Interviewer: What surface does this binder cover on its target, a mobilization protein from Alphaproteobacteria? I have the sequences here.

The target, possibly one domain of the full protein: MPRQKPTDRIEALRQKRAQLDAQLKAAEARATEQARKEDTRRKVIAGALALEHMSKNPNSEFAKIMGKLLDEYVRTNDRYLFPSLPTKPETEQASVDPAPTPAMGEVAAE

The starting minibinder, 64 residues long: SKYKMTEREKTDDKIAYLALILLRIDLKEMIKKGKGEEREKNIKLLKIVEKLIELMEETLREQQ

This is the structural model for those sequences.
Amino acid sequence: MPRQKPTDRIEALRQKRAQLDAQLKAAEARATEQARKEDTRRKVIAGALALEHMSKNPNSEFAKIMGKLLDEYVRTNDRYLFPSLPTKPETEQASVDPAPTPAMGEVAAE
Amino acid sequence: SKYKMTEREKTDDKIAYLALILLRIDLKEMIKKGKGEEREKNIKLLKIVEKLIELMEETLREQQ
């Protein structure tokens, strides 16, 4: 077997290290993505179980407490997803501020 | 184990965990008072809930 020069051997080792570094980085990325997916799945399962239980037991203490939690923490834009939530009290008309929304002159005339 | 979570995601995790704790309490009560097929279904559900609680507690400890 022909002898390799010392620089060829060093270069081969550097290439192997780079290959292992790339493999480690890829493995770390897969582990991170898997953890994110598992966290999402747990939340989906917990929510599905909680909503099913509320539906089957609407007068339970569980349903009352879950209703209060949803009422407090659900985003305003998402409240339509939970029709059983109480309607938010209308802001009392402090009244002296007509909300002159600049009507964008929506000519959604159709 | 260590993707960075937003504050909203951390809050969602805590709410999901609390929902499971509350569900465990209610199921144990229903099992104590229930009979027959309904009781058996609640026992199976309780096992799933307890496993989910265990998994979420591990995750929450790792985030502290």

Designer: It covers a mostly helical surface. One part is charged, with target residues Arg36, Asp39, Arg42 and Lys43. The other is largely hydrophobic, including Ala46, Leu49, Phe62, Ile65 and Met66, along with His53 and Tyr73. The binder meets them with two helices and an N-terminal loop. All structures and effects of sequence changes here are computed predictions, not measurements.

Interviewer: If the binder has alanine in place of Leu23, does binding suffer?

Designer: Yes, predicted binding suffers. Leu23, in the first helix, rests against the target's Leu49, His53 and Phe62. With alanine the binder has no reliable placement, probably because a methyl group cannot fill that space.

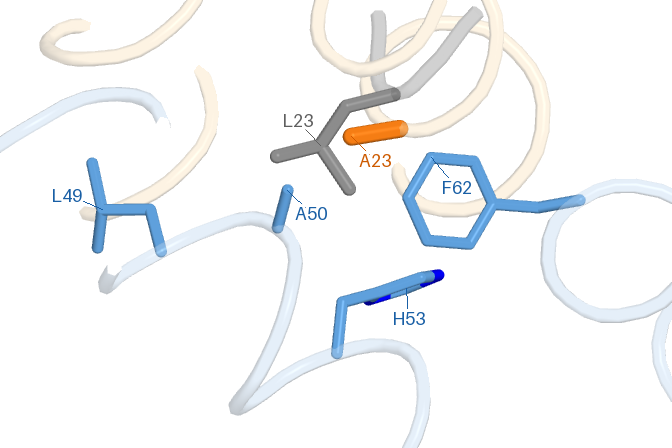
Alanine in place of binder Leu23, with the old side chain gray, the new one orange, and target Leu49, Ala50, His53 and Phe62 blue. Only one of the repeated predictions is pictured each time, with dashes for its possible hydrogen bonds; the text follows the consensus of the predictions, so the two can differ.

Interviewer: Phenylalanine in place of Leu52 would impair recognition of the target. True?

Designer: True, recognition is predicted to be impaired. Leu52, in the second helix, lies against target Ile45, and the variant's position is uncertain. Both side chains are hydrophobic, so the rigid ring may be a poor fit in size or shape.

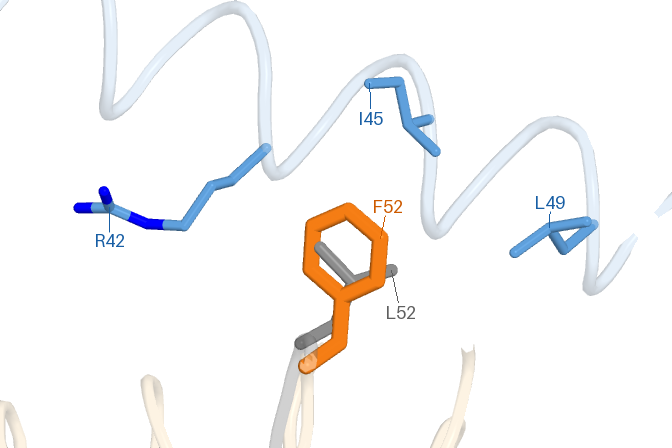
Phenylalanine in place of binder Leu52, beside target Arg42, Ile45 and Leu49.

Interviewer: Is histidine in place of Leu20, with proline in place of Leu23, harmful or helpful to the complex?

Designer: Harmful, in the prediction. These first-helix leucines cover the target's Ala46, Leu49, His53 and Phe62, and no convincing arrangement emerges without them. Proline tends to break helices and histidine adds polarity, so either could be responsible.

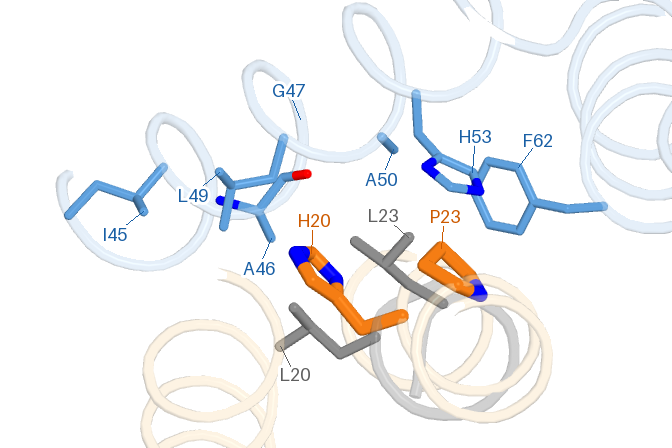
Histidine and proline in place of binder Leu20 and Leu23, overlaid on the parent's pose near target Ala46, Leu49, His53 and Phe62.

Interviewer: How does aspartate in place of Leu20, with tyrosine in place of Leu22, fare against the parent sequence, the best design so far?

Designer: It is predicted to fare worse, with its docking unresolved. In the parent, Leu20 meets target Ala46, while Leu22 meets target Phe62 and Ile65. Burying a charge could be costly, as could crowding in a ring, but the effects are not separated.

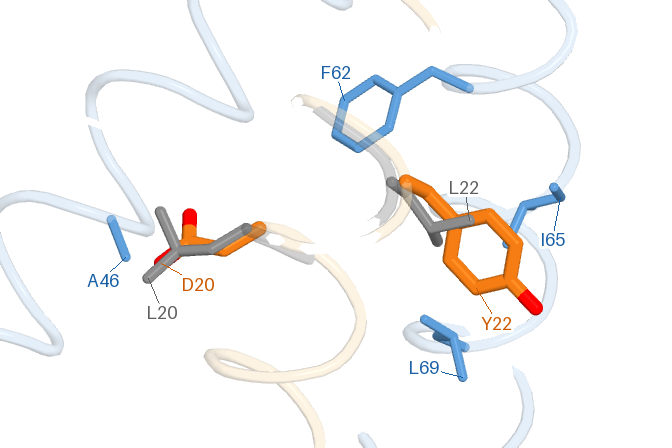
Aspartate and tyrosine in place of binder Leu20 and Leu22, with target Ala46, Phe62, Ile65 and Leu69.

Interviewer: With isoleucine in place of Met5 and valine in place of Leu27, does binding suffer?

Designer: Yes, it is expected to suffer. Met5, in the loop, only grazes target Asp39 and Lys43, and Leu27, in the first helix, hardly reaches target His53. Such faint contacts do not explain why the modelled complex becomes uncertain.

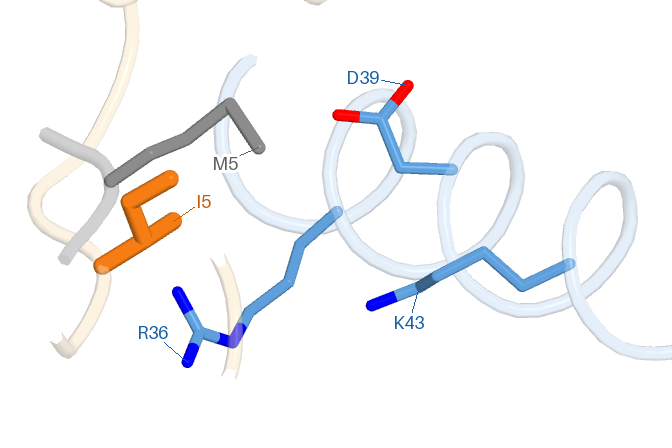
Isoleucine in place of binder Met5, near target Arg36, Asp39 and Lys43.

Interviewer: Tyrosine in place of Arg8 would impair recognition. True?

Designer: True, according to the prediction. Arg8, in the first helix, lies against target Arg75 despite their shared positive charge. Tyrosine removes that apparent repulsion, yet leaves the binder without a clear position. Nearby like charges are not necessarily an easy opportunity for improvement.

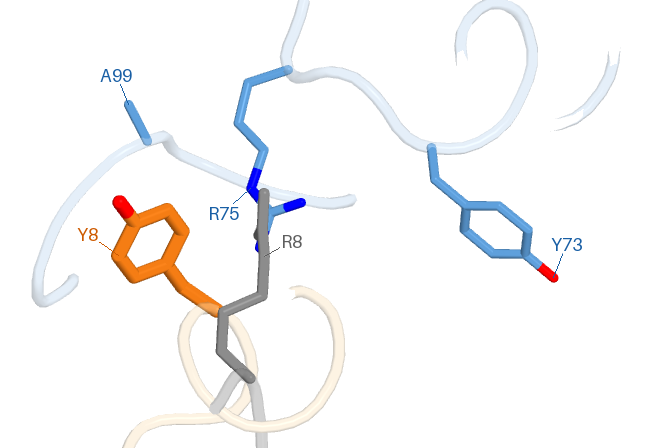
Tyrosine in place of binder Arg8, with target Tyr73 and Arg75.

Interviewer: Is leucine in place of Thr59 harmful or helpful?

Designer: Harmful, as modelled. Thr59, in the second helix, hydrogen-bonds to target Arg42. Leucine's side chain cannot do that, and the variant lacks a dependable fit. This charged neighborhood may prefer a small polar residue.

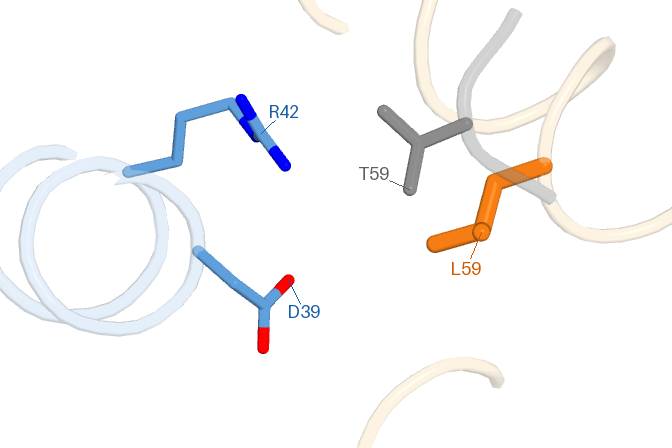
Leucine in place of binder Thr59, beside target Asp39 and Arg42.

Interviewer: How does isoleucine in place of Tyr3 fare?

Designer: Worse than the parent sequence, by prediction. From the loop, Tyr3 lies across target Thr32, Ala35, Arg36 and Asp39, and hydrogen-bonds to that aspartate. With isoleucine the placement is doubtful, perhaps because a branched chain cannot stand in for a broad, flat ring.

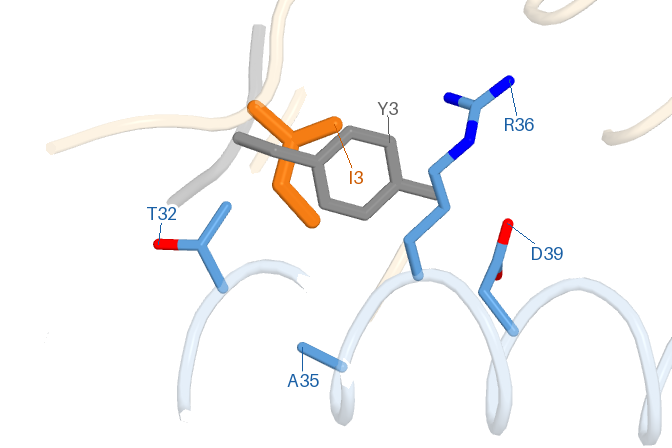
Isoleucine in place of binder Tyr3, with target Thr32, Ala35, Arg36 and Asp39.

Interviewer: If a variant has aspartate in place of Tyr3 and tyrosine in place of Asp26, does binding suffer?

Designer: Yes, computed binding suffers, and no trustworthy complex appears. The loop loses its ring and gains a negative charge where it meets target Asp39. The first helix loses Asp26, which hydrogen-bonds to target His53 and touches target Phe62. Either replacement could account for the result.

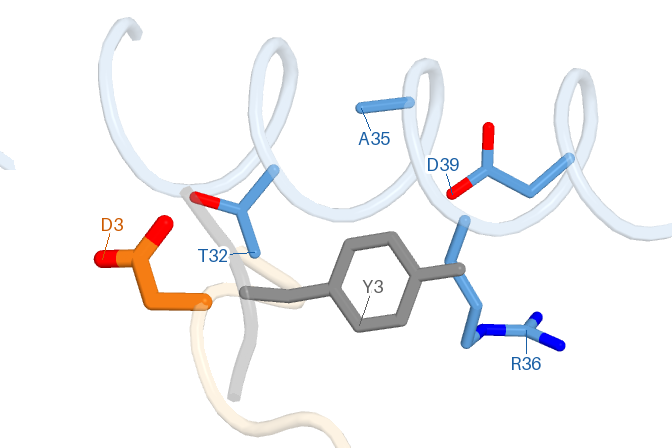
Aspartate in place of binder Tyr3, overlaid on the parent's pose near target Thr32, Ala35, Arg36 and Asp39.

Interviewer: Asparagine in place of Gln63 would impair recognition. True?

Designer: Not true; predicted recognition improves greatly, and this variant becomes the parent sequence. Position 63 lies at the end of the second helix, where neither amide keeps a consistent contact with the target. The contacts do not explain the gain.

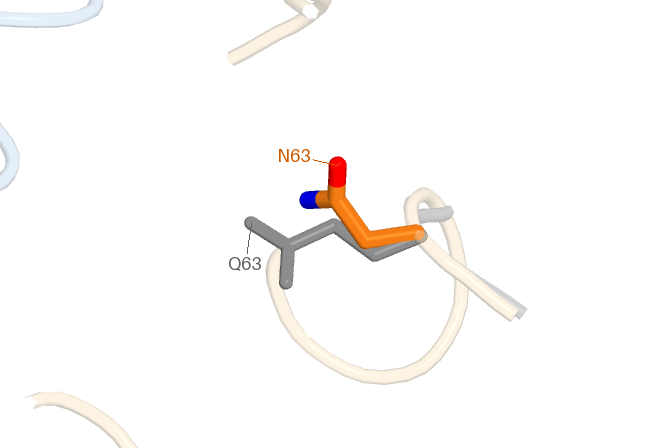
Asparagine in place of binder Gln63, with the earlier binder overlaid on the new pose and no target residue close enough to draw.

Interviewer: Is phenylalanine in place of Leu20, with glycine in place of Leu55, harmful or helpful?

Designer: Very harmful, in the prediction. Leu20 sits against target Ala46 and Leu55, in the second helix, against target Arg42, whereas the variant cannot be placed with confidence. The ring may be too bulky, and glycine removes a side chain and can loosen a helix. Their shares of the loss are unknown.

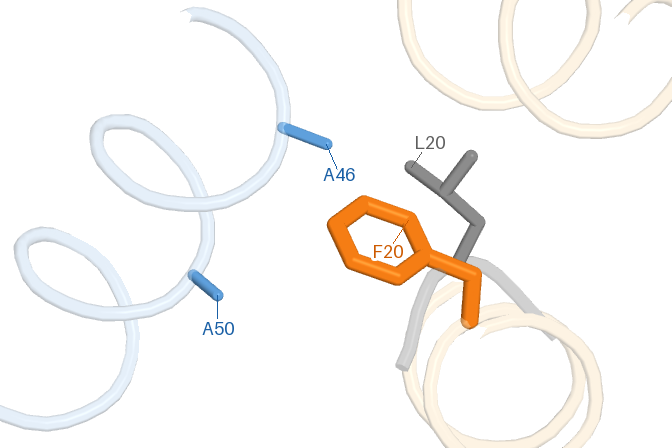
Phenylalanine in place of binder Leu20, beside target Ala46 and Ala50.

Interviewer: How does glutamate in place of Leu52 compare with the parent sequence?

Designer: It is predicted to fare far worse, with no well-defined docking. In this parent, Leu52 only brushes target Arg42, Ile45 and Leu49. Glutamate might seem a partner for the arginine, but the two hydrophobic neighbors probably make a poor setting for a charge.

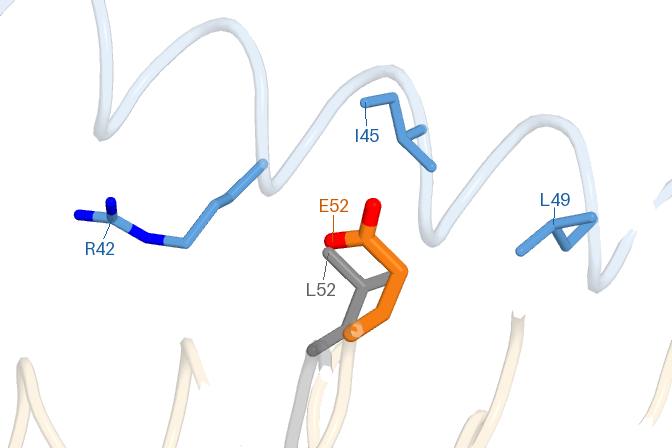
Glutamate in place of binder Leu52, with target Arg42, Ile45 and Leu49.

Interviewer: With aspartate in place of Thr59, does binding suffer?

Designer: No, predicted binding holds about steady, and the parent keeps threonine. Thr59 now just skims target Asp39 and Arg42, and aspartate brings a like charge near the former at no evident cost. Set beside the leucine variant, this suggests small polar residues suit the position, although the parents differ.

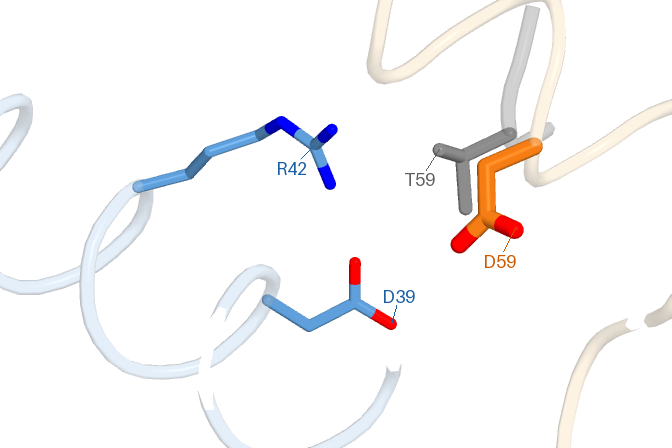
Aspartate in place of binder Thr59, near target Asp39 and Arg42.

Interviewer: Serine in place of Asp13 would impair recognition. True?

Designer: Not true; recognition is predicted to improve, and serine joins Asn63 in the parent sequence. Asp13, in the first helix, forms a salt bridge with target Lys43 but also sits close to target Asp39. Serine hydrogen-bonds to the lysine without a negative charge, which plausibly relieves repulsion. Elsewhere, binder Leu52 settles against target Arg42.

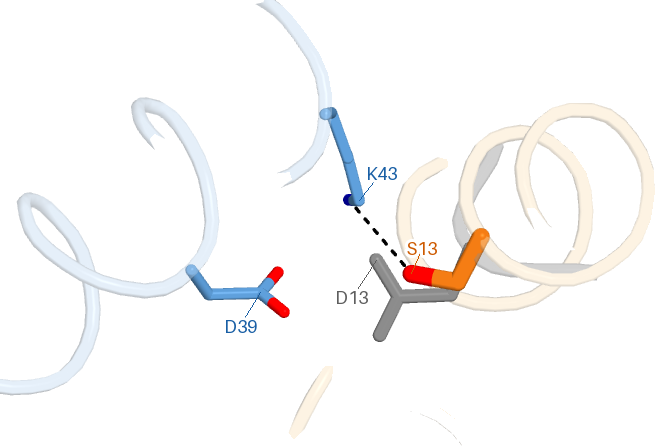
Serine in place of binder Asp13, beside target Asp39 and Lys43.

Interviewer: Is aspartate in place of Ile15 harmful or helpful?

Designer: Strongly harmful, as computed. Ile15, in the first helix, leans on target Tyr73, and with aspartate the binder's position becomes unreliable. A short, charged side chain that favors water is probably a poor partner for that aromatic ring.

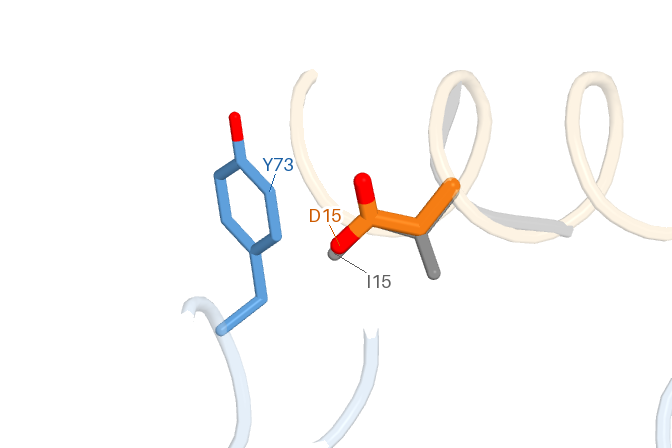
Aspartate in place of binder Ile15, overlaid on the parent's pose beside target Tyr73.

Interviewer: Briefly, how does aspartate in place of Arg8, with asparagine in place of Ser13, fare?

Designer: Worse, by prediction. Asp8 turns the like-charge pairing with target Arg75 into a salt bridge, and Asn13 hydrogen-bonds to target Asp39 as well as Lys43. However, binder Tyr3 loses its packing against target Asp39, as does binder Leu52 against target Arg42. Attractive local gains may come at a price elsewhere, though neither replacement can be singled out.

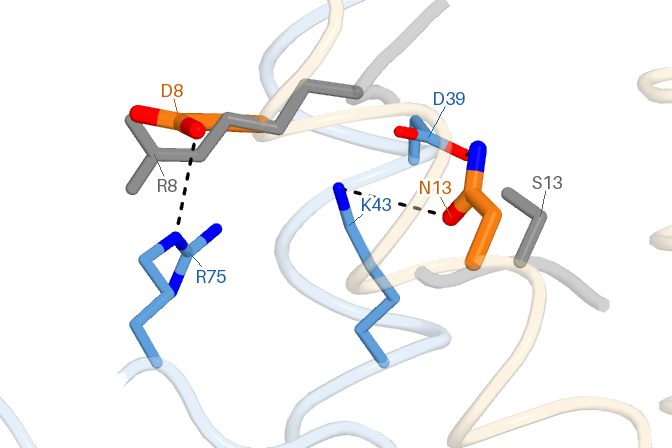
Aspartate and asparagine in place of binder Arg8 and Ser13, with target Asp39, Lys43 and Arg75.

Interviewer: If there is glycine in place of Tyr3, does binding suffer?

Designer: Yes, modelled binding suffers badly. Tyrosine spans target Thr32, Ala35, Arg36 and Asp39, whereas glycine makes no lasting contact. The ring probably anchors the loop, and glycine's flexibility may add to the loss.

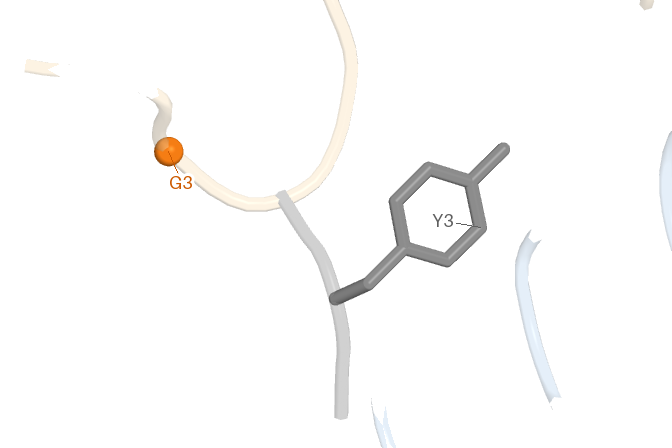
Glycine in place of binder Tyr3, with the earlier binder overlaid on the new pose and no target residue near enough to show.

Interviewer: Phenylalanine in place of Tyr3, with glutamine in place of Leu55, would impair recognition. True?

Designer: Not true; predicted recognition improves, and both replacements enter the parent sequence. Phe3 still covers target Ala35, Arg36 and Asp39, giving up the hydrogen bond and the contact with target Thr32, so the ring seems to matter more than the hydroxyl. Gln55 lies against target Arg42 as leucine does, and its polar tip may suit that charged neighbor. The gain belongs to the pair.

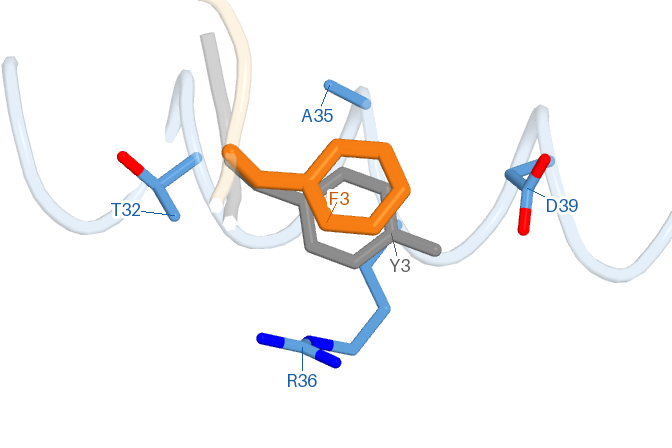
Phenylalanine in place of binder Tyr3, with the earlier binder overlaid on the new pose near target Thr32, Ala35, Arg36 and Asp39.

Interviewer: Is methionine in place of Ala19 harmful or helpful?

Designer: Neither; it is predicted to be roughly neutral, so alanine stays. Ala19, in the first helix, touches target Met66, and methionine also reaches target Ala50 and Leu69. There appears to be room for a flexible chain, but the added contact brings no clear benefit.

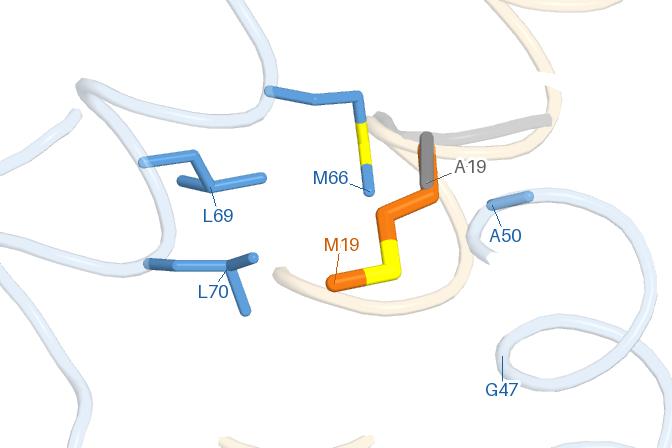
Methionine in place of binder Ala19, among target Gly47, Ala50, Met66, Leu69 and Leu70.

Interviewer: Which design comes out best overall?

Designer: The one with phenylalanine in place of Tyr3, serine in place of Asp13, glutamine in place of Leu55 and asparagine in place of Gln63. It is predicted to be far better than the start, with a confidently modelled interface.

Its sequence is: SKFKMTEREKTDSKIAYLALILLRIDLKEMIKKGKGEEREKNIKLLKIVEKLIEQMEETLRENQ

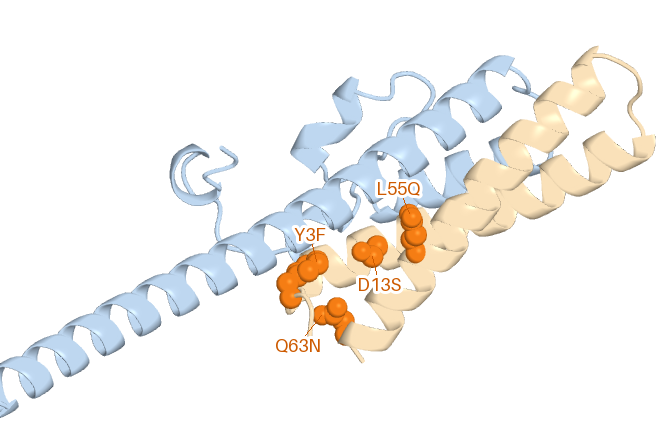
The whole final complex, with the target pale blue, the binder pale orange and the side chains that differ from the start as orange spheres.

Interviewer: So what does this target want from a binder?

Designer: The predictions favor a hydrophobic face on the binder's first helix, with Ile15 against target Tyr73 and Leu23 against target Leu49, His53 and Phe62. Binder Leu20 and Leu22 extend that face and Asp26 hydrogen-bonds to target His53, though these three are only changed alongside other residues. On the second helix, leucine at 52 is preferred to phenylalanine or glutamate.

Facing the target's charged region, they favor an aromatic ring at binder position 3, a small neutral hydrogen-bonding residue at 13 for target Lys43, and a small polar one at 59. Gln55 is favored in company with Phe3, and Asn63 for reasons the contacts do not reveal. The predictions argue against shrinking the anchors at 3 and 23, putting a negative charge at 15 or 52, and, less certainly, putting proline or glycine in the contacting helices.